The site on this target is awkward because it asks for two kinds of chemistry at once. At its center lies a greasy hollow lined with small aliphatic side chains, a proline and an exposed tyrosine. Around it are a second tyrosine, basic and acidic side chains, and stretches of backbone that can form hydrogen bonds. A binder has to fill the hollow without burying a polar group that has no partner, and still match the charges at the rim.

The target is a Fur family transcriptional regulator from Siccibacter colletis, possibly one domain of it; proteins of this family typically regulate genes in response to metal ions. The binder is a 66-residue minibinder. Structures and outcomes alike are computed, not measured: each verdict reflects how favorably a structure prediction model rates that variant's interface.

Target sequence: MELNVTRQEQAELERLILEHDRIAQRFTRPRQMIYLFVRRAGNQGVGAYVLLEALKTYSPNARPATVYRALDYLLRLGLVVKIDSQSKFFARSPHSSQRLCLFMVCSGCGSVHEFIDPFCEKKIEDSVLGAGSIIDKKAVEISVLCEMCHPVAGQRTP
Starting binder sequence: MKNKYFNKLSKEVQELFEFLIAMYKNGELKNPKEVIKMFIKIAKKDGLDLDALDIFAKALEEYLSQ

This is the structural model for those sequences.
């Protein structure tokens, strides 16, 4: 059974290969499928069980190890991140650098949004390095109350 | 293998054990009862015989005692 990949999704996969020099030879079909499933989960994220079930729809003989091997590959390349507070996996924004990712995690509803700010990312990395450390996990979780959970903070800006 | 009960499991159940342990370590399963519950759920769905449940539970106990 073949996964129906949209033209937009195929173009995204091709751009990721061009942007990320370590993807090209080892971005196998199961790894592409897991990436697309995580991508399609959006800002709600997805757990390993749901990924296994989704993969079995297209590959009934899919083994559980295939899921975690694909996740490990995607995590190491920075295409997917684990948000510990949600115990779920999220795709990074397309075309994002291999630099630090900032994620706002709503403590009210659990939604996750990537916050892209190259200056903030660089300042955090430089500060950690200046303190004698290297960032091991390139994902920072920022606990927030989103506009739906904190209406006053969601004031409109013209 | 470092777990004598794990070594008694079929290859398919060994792979499921490792997957469920990864979910437990990841925080997706909160406690050993949830690991057992998920084993039963997946085994029923995949048509696996639940005769392995006792050995699976012992393998889990041995893993957690480490």
């Amino acid at each position: 059974m073949e996964l129906n990949v949209t033209r937009q999704e195929q173009a995204e996969l091709e751009r990721l290969i061009l942007e990320h020099d370590r993807i090209a030879q080892r971005f196998t079909r199961p790894r592409q499928m897991i990436y697309l499933f995580v991508r399609r989960a959006g800002n709600q994220g997805v757990g390993a069980y749901v990924l296994l079930e989704a993969l079995k729809t297209y590959s009934p003989n899919a083994r559980p190890a295939t899921v975690y091997r694909a996740l490990d590959y995607l995590l190491r390349l920075g295409l997917v991140v684990k948000i510990d507070s949600q115990s779920k996996f999220f795709a990074r924004s397309p075309h994002s650098s291999q630099r630090l990712c900032l994620f706002m995690v709503c403590s009210g509803c659990g939604s996750v949004h990537e916050f892209i700010d190259p200056f903030c990312e660089k300042k955090i990395e430089d500060s950690v390095l200046g303190a004698g450390s290297i960032i091991d996990k390139k994902a920072v979780e920022i606990s927030v109350l989103c506009e739906m959970c904190h209406p006053v903070a969601g004031q409109r800006t013209p | 293998m470092k777990n004598k009960y794990f070594n008694k499991l079929s290859k398919e159940v060994q792979e499921l054990f490792e997957f469920l342990i990864a979910m437990y370590k990841n925080g997706e399963l909160k406690n050993p009862k949830e690991v057992i519950k998920m084993f039963i759920k997946i085994a029923k769905k995949d048509g696996l015989d639940l005769d392995a449940l006792d050995i699976f539970a012992k393998a889990l106990e041995e893993y957690l005692s480490q």

In the starting model, helix 2 of the binder does most of the work. Its Phe19 fills the hollow formed by target residues Ala48, Leu52, Pro64, Val67 and Tyr68, while Ala22 touches Tyr68 and Glu15 pairs with Arg63. At the end of the helix, Asn26 bonds to Lys82. In the loop that follows, the Gly27 backbone bonds to Ser87, and the Glu28 side chain bonds to the backbone of Ala48 and Tyr49. Helix 3 lays Met38, Lys41 and Ile42 against Tyr49, and pairs Lys45 with Glu53 and Asp46 with Lys56.

Introducing p.Ala22Arg into the binder is predicted to increase its affinity for the target by a large margin. Alanine at this helix 2 position only touches the target's Tyr68. Arginine keeps that contact and adds a salt bridge to the target's Asp72, so a likely reason is the new pairing of opposite charges. Nearby, binder Met23 now also reaches Tyr68. The mutant becomes the parent sequence.

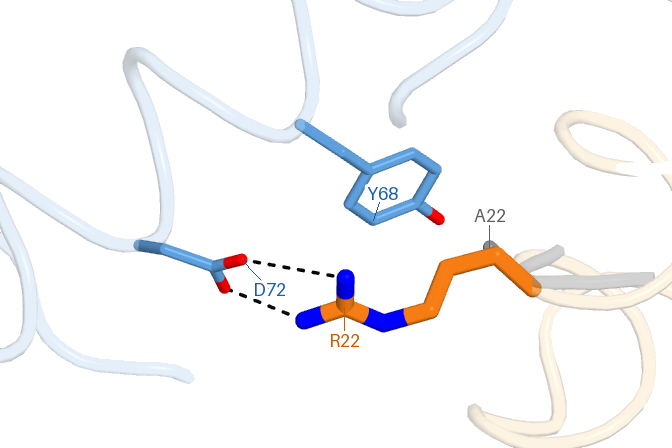
Close-up of p.Ala22Arg, with the old side chain in gray, the new one in orange, and target residues Tyr68 and Asp72 in blue. Here and below, any dashes link polar atoms that lie close in one sampled model; the description keeps to bonds found in a majority of the models.

Should p.Phe19Tyr/p.Gly27Thr be made, recognition of the target is expected to deteriorate badly. Phe19 fills the greasy hollow, and Gly27 gives a backbone hydrogen bond to the target's Ser87; in the mutant, neither position is placed with any confidence. Tyrosine would bring a polar hydroxyl to a mostly nonpolar pocket, which may hurt, but the two swaps came together and the blame cannot be divided. The parent sequence stands.

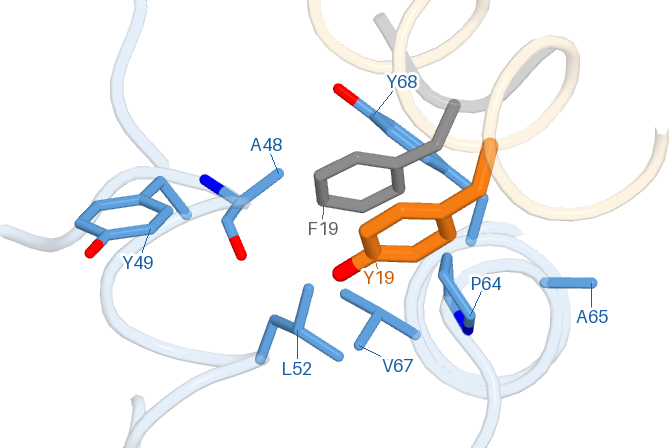
Close-up of p.Phe19Tyr, laid onto the earlier design's pose, with target residues Ala48, Leu52, Pro64, Val67 and Tyr68 among those drawn.

There is reason to expect that p.Asn26Ala/p.Asp46Tyr makes binding to the target much weaker. Asn26, at the end of helix 2, bonds to the target's Tyr68 through its side chain and to Lys82 through its backbone; Asp46, on helix 3, forms a salt bridge with Lys56. The model finds no dependable placement for the mutant. Both swaps remove a polar partner, a plausible cause, though which one matters more stays open. The parent sequence is kept.

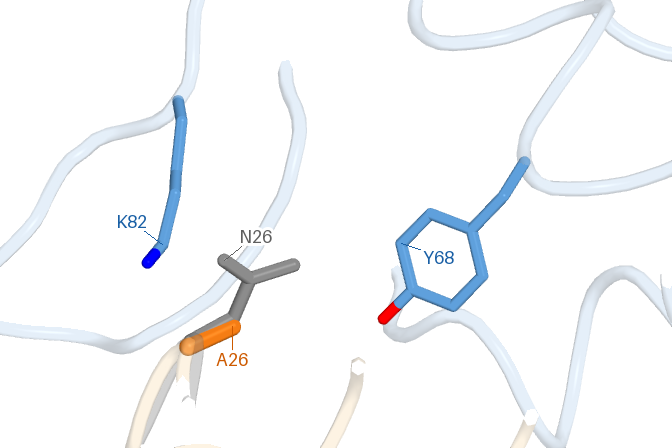
Close-up of p.Asn26Ala, laid onto the earlier design's pose, with target residues Tyr68 and Lys82.

Under p.Arg22Leu, predicted affinity for the target goes down sharply. Leucine still rests on the target's Tyr68, but it cannot pair with Asp72, and the contacts of Met23 and Glu28 with Tyr68 disappear as well. A new hydrogen bond from binder Glu18 to Tyr68 does not make up the difference. The inference is that a modest greasy side chain is a poor exchange for a charged one here. Arg22 stays in the parent sequence.

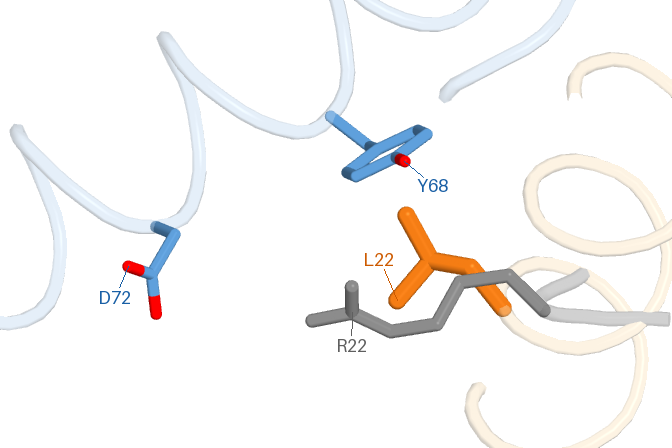
Close-up of p.Arg22Leu, with target residues Tyr68 and Asp72.

p.Glu12Asp/p.Lys33Glu: binding is predicted to improve over the parent sequence, by a clear but not dramatic step. Neither residue, one on helix 2 and the other on helix 3, has a steady contact with the target before or after. The only recorded shift is at Glu28, which regains its bond to the backbone of Tyr49 and gives up its contacts with Tyr68 and Ser87. That hardly explains the gain, and the two swaps cannot be separated. Both are carried forward.

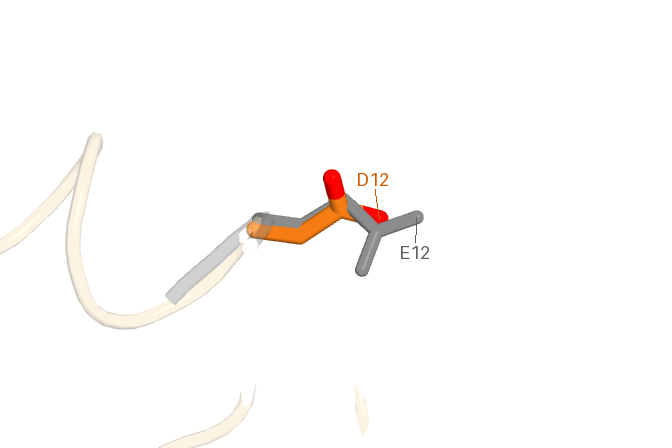
Close-up of p.Glu12Asp, with no target residue close enough to be drawn.

Introducing p.Arg22His/p.Met23Val into the binder is predicted to decrease its affinity for the target greatly. Arg22 holds Tyr68 and Asp72, while its neighbor Met23 lies against Tyr49 and Tyr68. With both replaced, the model loses its grip on where the binder sits. Each new side chain is shorter than the one it replaces, so lost reach is a reasonable guess, but the pair gives no separate verdict on either. The parent sequence is unchanged.

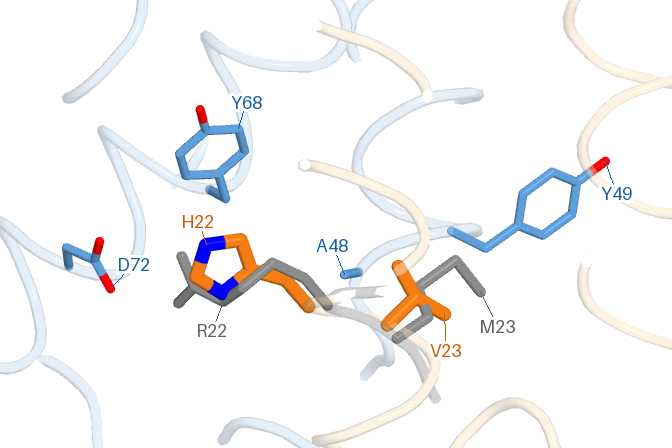
Close-up of p.Arg22His/p.Met23Val, with target residues Ala48, Tyr49, Tyr68 and Asp72.

Should p.Ile40Val be made, recognition of the target is expected to continue essentially unaltered. Ile40 sits on helix 3 without a steady contact to the target, and valine there has none either. A slightly smaller aliphatic side chain away from the interface gives the target little to notice. The parent sequence keeps isoleucine.

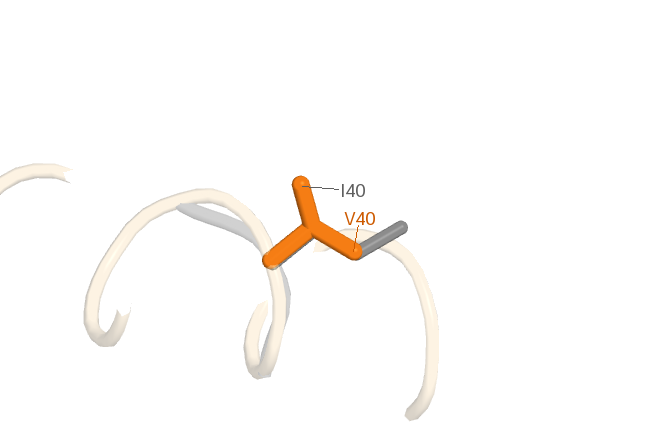
Close-up of p.Ile40Val, with no target residue close enough to be drawn.

There is reason to expect that p.Arg22Gly makes binding to the target far weaker. Glycine has no side chain, so it can supply neither the contact with Tyr68 nor the salt bridge with Asp72, and the predicted complex no longer settles into a trustworthy arrangement. Glycine also tends to loosen helices, which may add to the loss. Arginine remains at position 22 of the parent sequence.

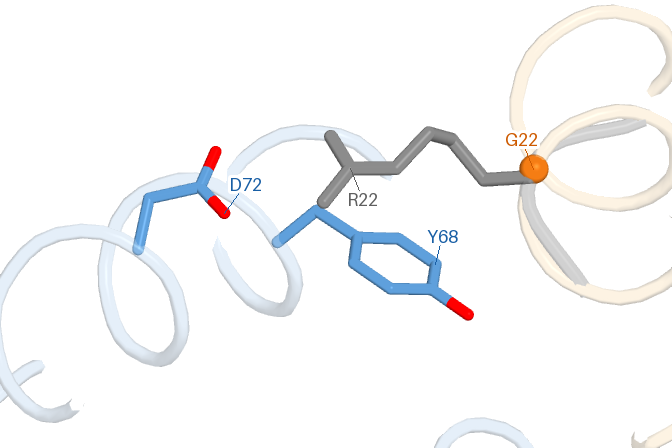
Close-up of p.Arg22Gly, laid onto the earlier design's pose, with target residues Tyr68 and Asp72.

Under p.Phe19Leu, predicted affinity for the target goes down steeply. This is a single swap, so the effect belongs to position 19. Phenylalanine touches Ala48, Leu52, Pro64, Val67 and Tyr68 of the target; with leucine, no reliable pose emerges. Leucine is just as greasy but smaller and not aromatic, which suggests that the hollow needs filling as well as a nonpolar surface. Phe19 stays in the parent sequence.

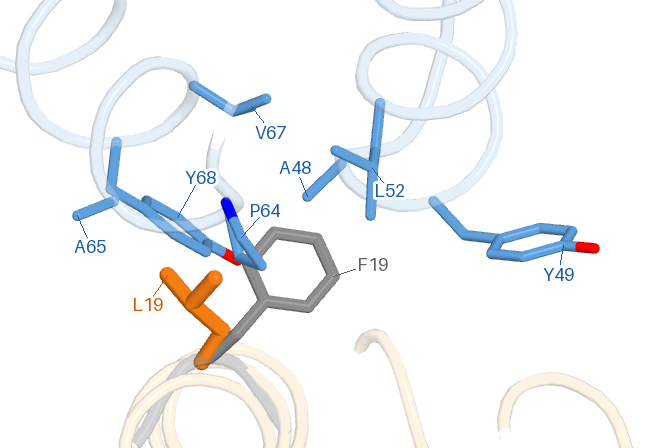
Close-up of p.Phe19Leu, laid onto the earlier design's pose, with target residues Ala48, Leu52, Pro64, Val67 and Tyr68 among those drawn.

p.Arg22Phe: binding is predicted to hold steady versus the parent sequence. The salt bridge with Asp72 is gone, yet phenylalanine lies against Ala48, Tyr68, Leu71 and Phe89 of the target, a wider greasy contact than leucine made at this position. The likely reading is that a large aromatic can offset the missing charge pair. With no gain to bank, the parent sequence keeps arginine.

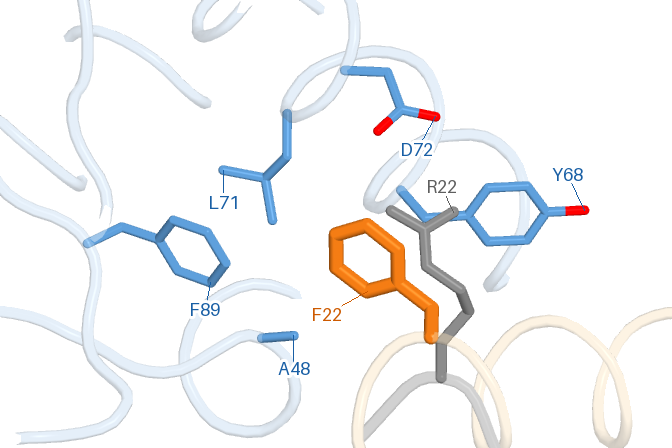
Close-up of p.Arg22Phe, with target residues Ala48, Tyr68, Leu71, Asp72 and Phe89.

Introducing p.Asp46Asn into the binder is predicted to decrease its affinity for the target by a large margin. Asp46 on helix 3 pairs with the target's Lys56; asparagine, similar in size but uncharged, still forms a hydrogen bond to that lysine. Losing the salt bridge may contribute, but the visible change is small beside so large a drop, and the contacts do not fully account for it. The parent sequence retains aspartate.

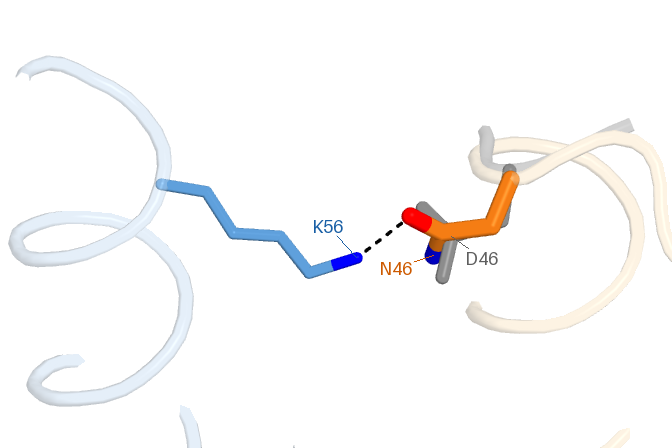
Close-up of p.Asp46Asn, with target residue Lys56.

Should p.Glu28Tyr be made, recognition of the target is expected to deteriorate severely. In the loop after helix 2, Glu28 lies against Gly47 and Ala48, and its side chain bonds to the backbone of Ala48 and Tyr49. Tyrosine is bulkier and has no carboxylate to keep those bonds, a probable reason why the model can no longer place the binder with confidence. The parent sequence holds on to Glu28.

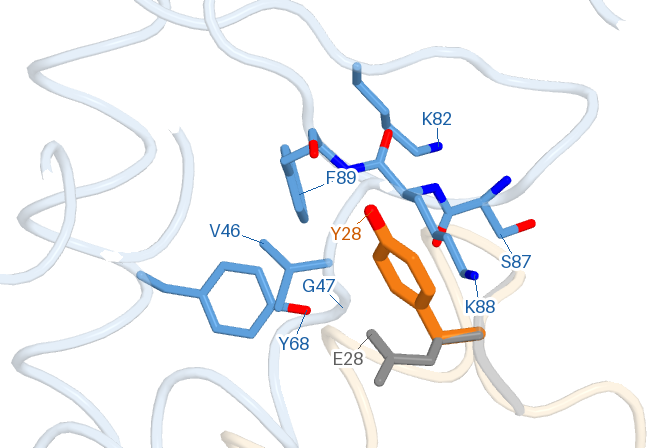
Close-up of p.Glu28Tyr, laid onto the earlier design's pose, with target residues Gly47, Tyr68, Lys82, Ser87 and Phe89 among those drawn.

There is reason to expect that p.Asn26Asp makes binding to the target stronger, by a clear step. The position keeps all its contacts: the side chain bond to Tyr68, the backbone bond to Lys82 and the packing against Lys82. Met23 also gains a backbone hydrogen bond to Tyr68. What aspartate adds is a negative charge beside a target lysine, which plausibly helps. The mutant becomes the parent sequence.

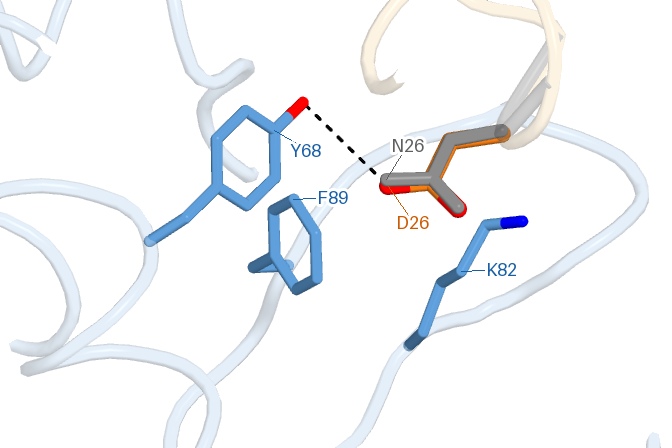
Close-up of p.Asn26Asp, with target residues Tyr68, Lys82 and Phe89.

Under p.Glu28Lys/p.Lys41Ser, predicted affinity for the target goes down drastically. Glu28 holds the backbone of Ala48 and Tyr49, while Lys41 on helix 3 lies along Tyr49; after the swaps, neither contact can be modelled with assurance. Lysine reverses the charge at position 28 and cannot take over the carboxylate's role, a likely part of the trouble, though the share due to serine is unknown. The parent sequence is retained.

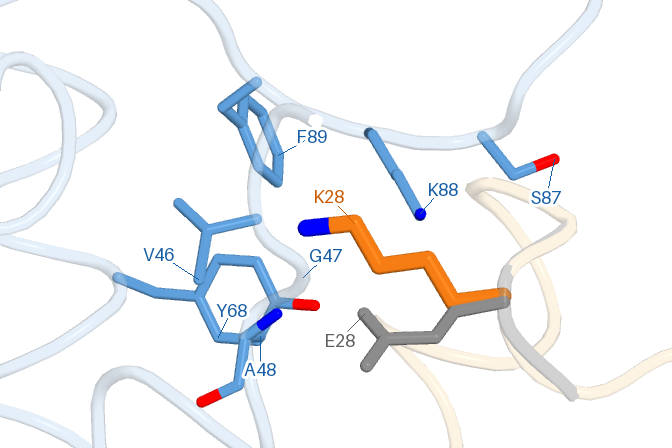
Close-up of p.Glu28Lys, laid onto the earlier design's pose, with target residues Gly47, Ala48, Tyr68, Ser87 and Phe89 among those drawn.

p.Phe19Tyr/p.Met23Arg: binding is predicted to deteriorate heavily versus the parent sequence. Phe19 occupies the hollow, and Met23 beside it touches Tyr49 and Tyr68. The mutant has no believable pose. Both swaps bring polarity to a largely greasy patch, which probably suits it poorly, but their effects cannot be told apart. The parent sequence keeps both original residues.

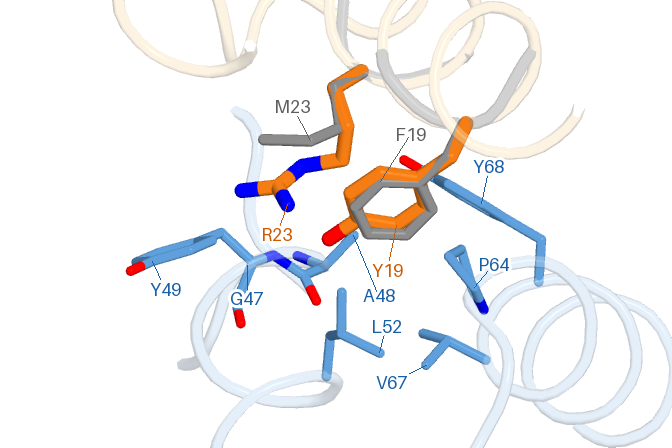
Close-up of p.Phe19Tyr/p.Met23Arg, laid onto the earlier design's pose, with target residues Ala48, Tyr49, Leu52, Val67 and Tyr68 among those drawn.

Introducing p.Asp46Gln into the binder is predicted to leave its affinity for the target about unchanged. Glutamine loses the salt bridge with Lys56 but still lies against that lysine. Asparagine, equally uncharged, was predicted to do great harm here, so loss of charge alone cannot explain both results, and the contacts do not settle the matter. Aspartate stays in the parent sequence.

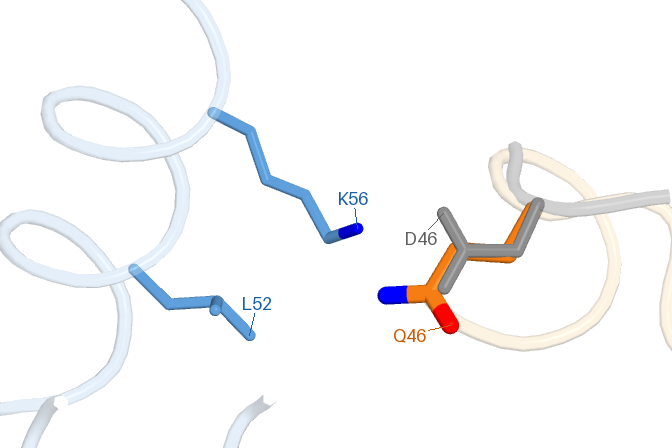
Close-up of p.Asp46Gln, with target residues Leu52 and Lys56.

Should p.Met38Leu be made, recognition of the target is expected to continue much as before. Met38 on helix 3 rests against the target's Tyr49, and leucine does the same. Both are greasy side chains of similar bulk, so the exchange appears to cost nothing. The parent sequence keeps methionine.

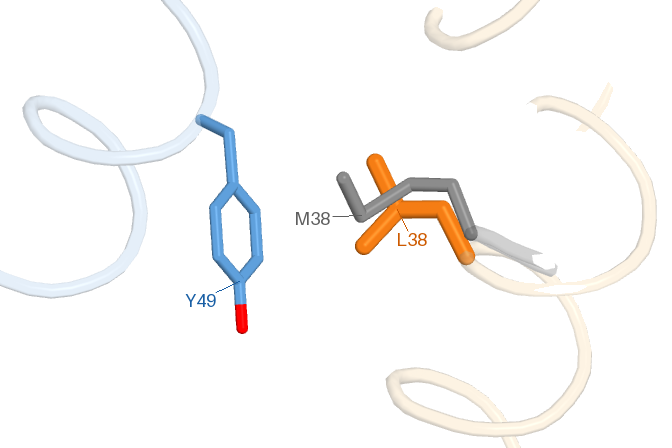
Close-up of p.Met38Leu, with target residue Tyr49.

There is reason to expect that p.Glu28Met/p.Met38Ile makes binding to the target much weaker. Methionine at position 28 still touches Gly47 and Ala48 and adds Ser87 and Phe89, but the side chain bonds to the backbone of Ala48 and Tyr49 are lost. Isoleucine at position 38 keeps its contact with Tyr49. The missing hydrogen bonds are the likelier cause, though the swaps were not tried apart. The parent sequence stands.

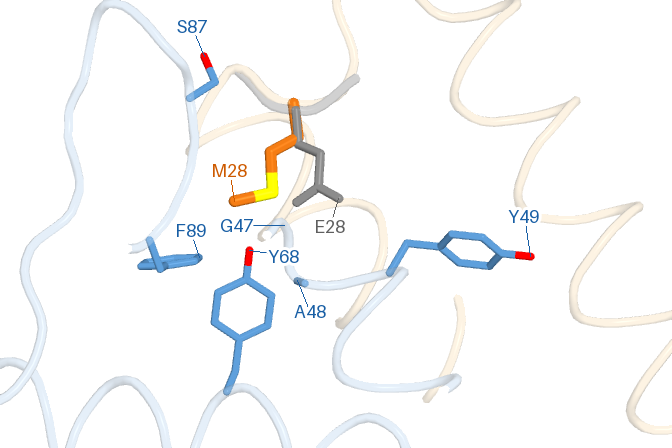
Close-up of p.Glu28Met, with target residues Gly47, Ala48, Tyr49, Ser87 and Phe89 among those drawn.

The best design overall is therefore the mutant that carries p.Glu12Asp/p.Ala22Arg/p.Asn26Asp/p.Lys33Glu, predicted to bind far better than the starting sequence.

Final binder sequence: MKNKYFNKLSKDVQELFEFLIRMYKDGELKNPEEVIKMFIKIAKKDGLDLDALDIFAKALEEYLSQ

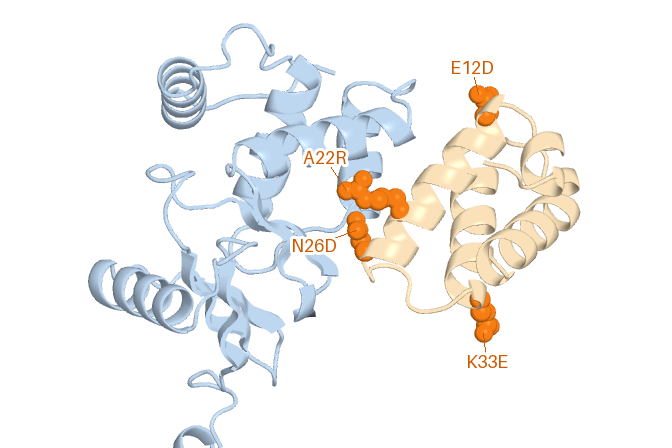
The whole final complex, with the target in pale blue, the binder in pale orange, and the side chains that differ from the start shown as orange spheres.

What this target wants, as far as the predictions go, is a large aromatic in its hollow and well-matched polar groups around it. They favor phenylalanine at position 19: leucine alone fails, and tyrosine fails in both pairs that include it. Position 22 needs either a charge partner for Asp72 or a broad aromatic; arginine and phenylalanine come out about level, while leucine and glycine fall far behind. At position 26, aspartate is preferred over asparagine beside Lys82. Position 28 calls for glutamate, whose side chain holds the target's backbone; tyrosine alone is harmful, and lysine and methionine fare badly in company with other swaps.

Helix 3 is more forgiving in places. Position 38 accepts leucine for methionine against Tyr49, and position 40, away from the target, accepts valine. Position 46 is best left as aspartate: glutamine is tolerated and asparagine is not, for reasons the contacts leave unclear. The gain from changing positions 12 and 33 belongs to the pair, although Asp12 does pair with Arg63 in the final model. The predictions advise against shrinking the side chains at 19 and 22, and against giving up the carboxylate at 28.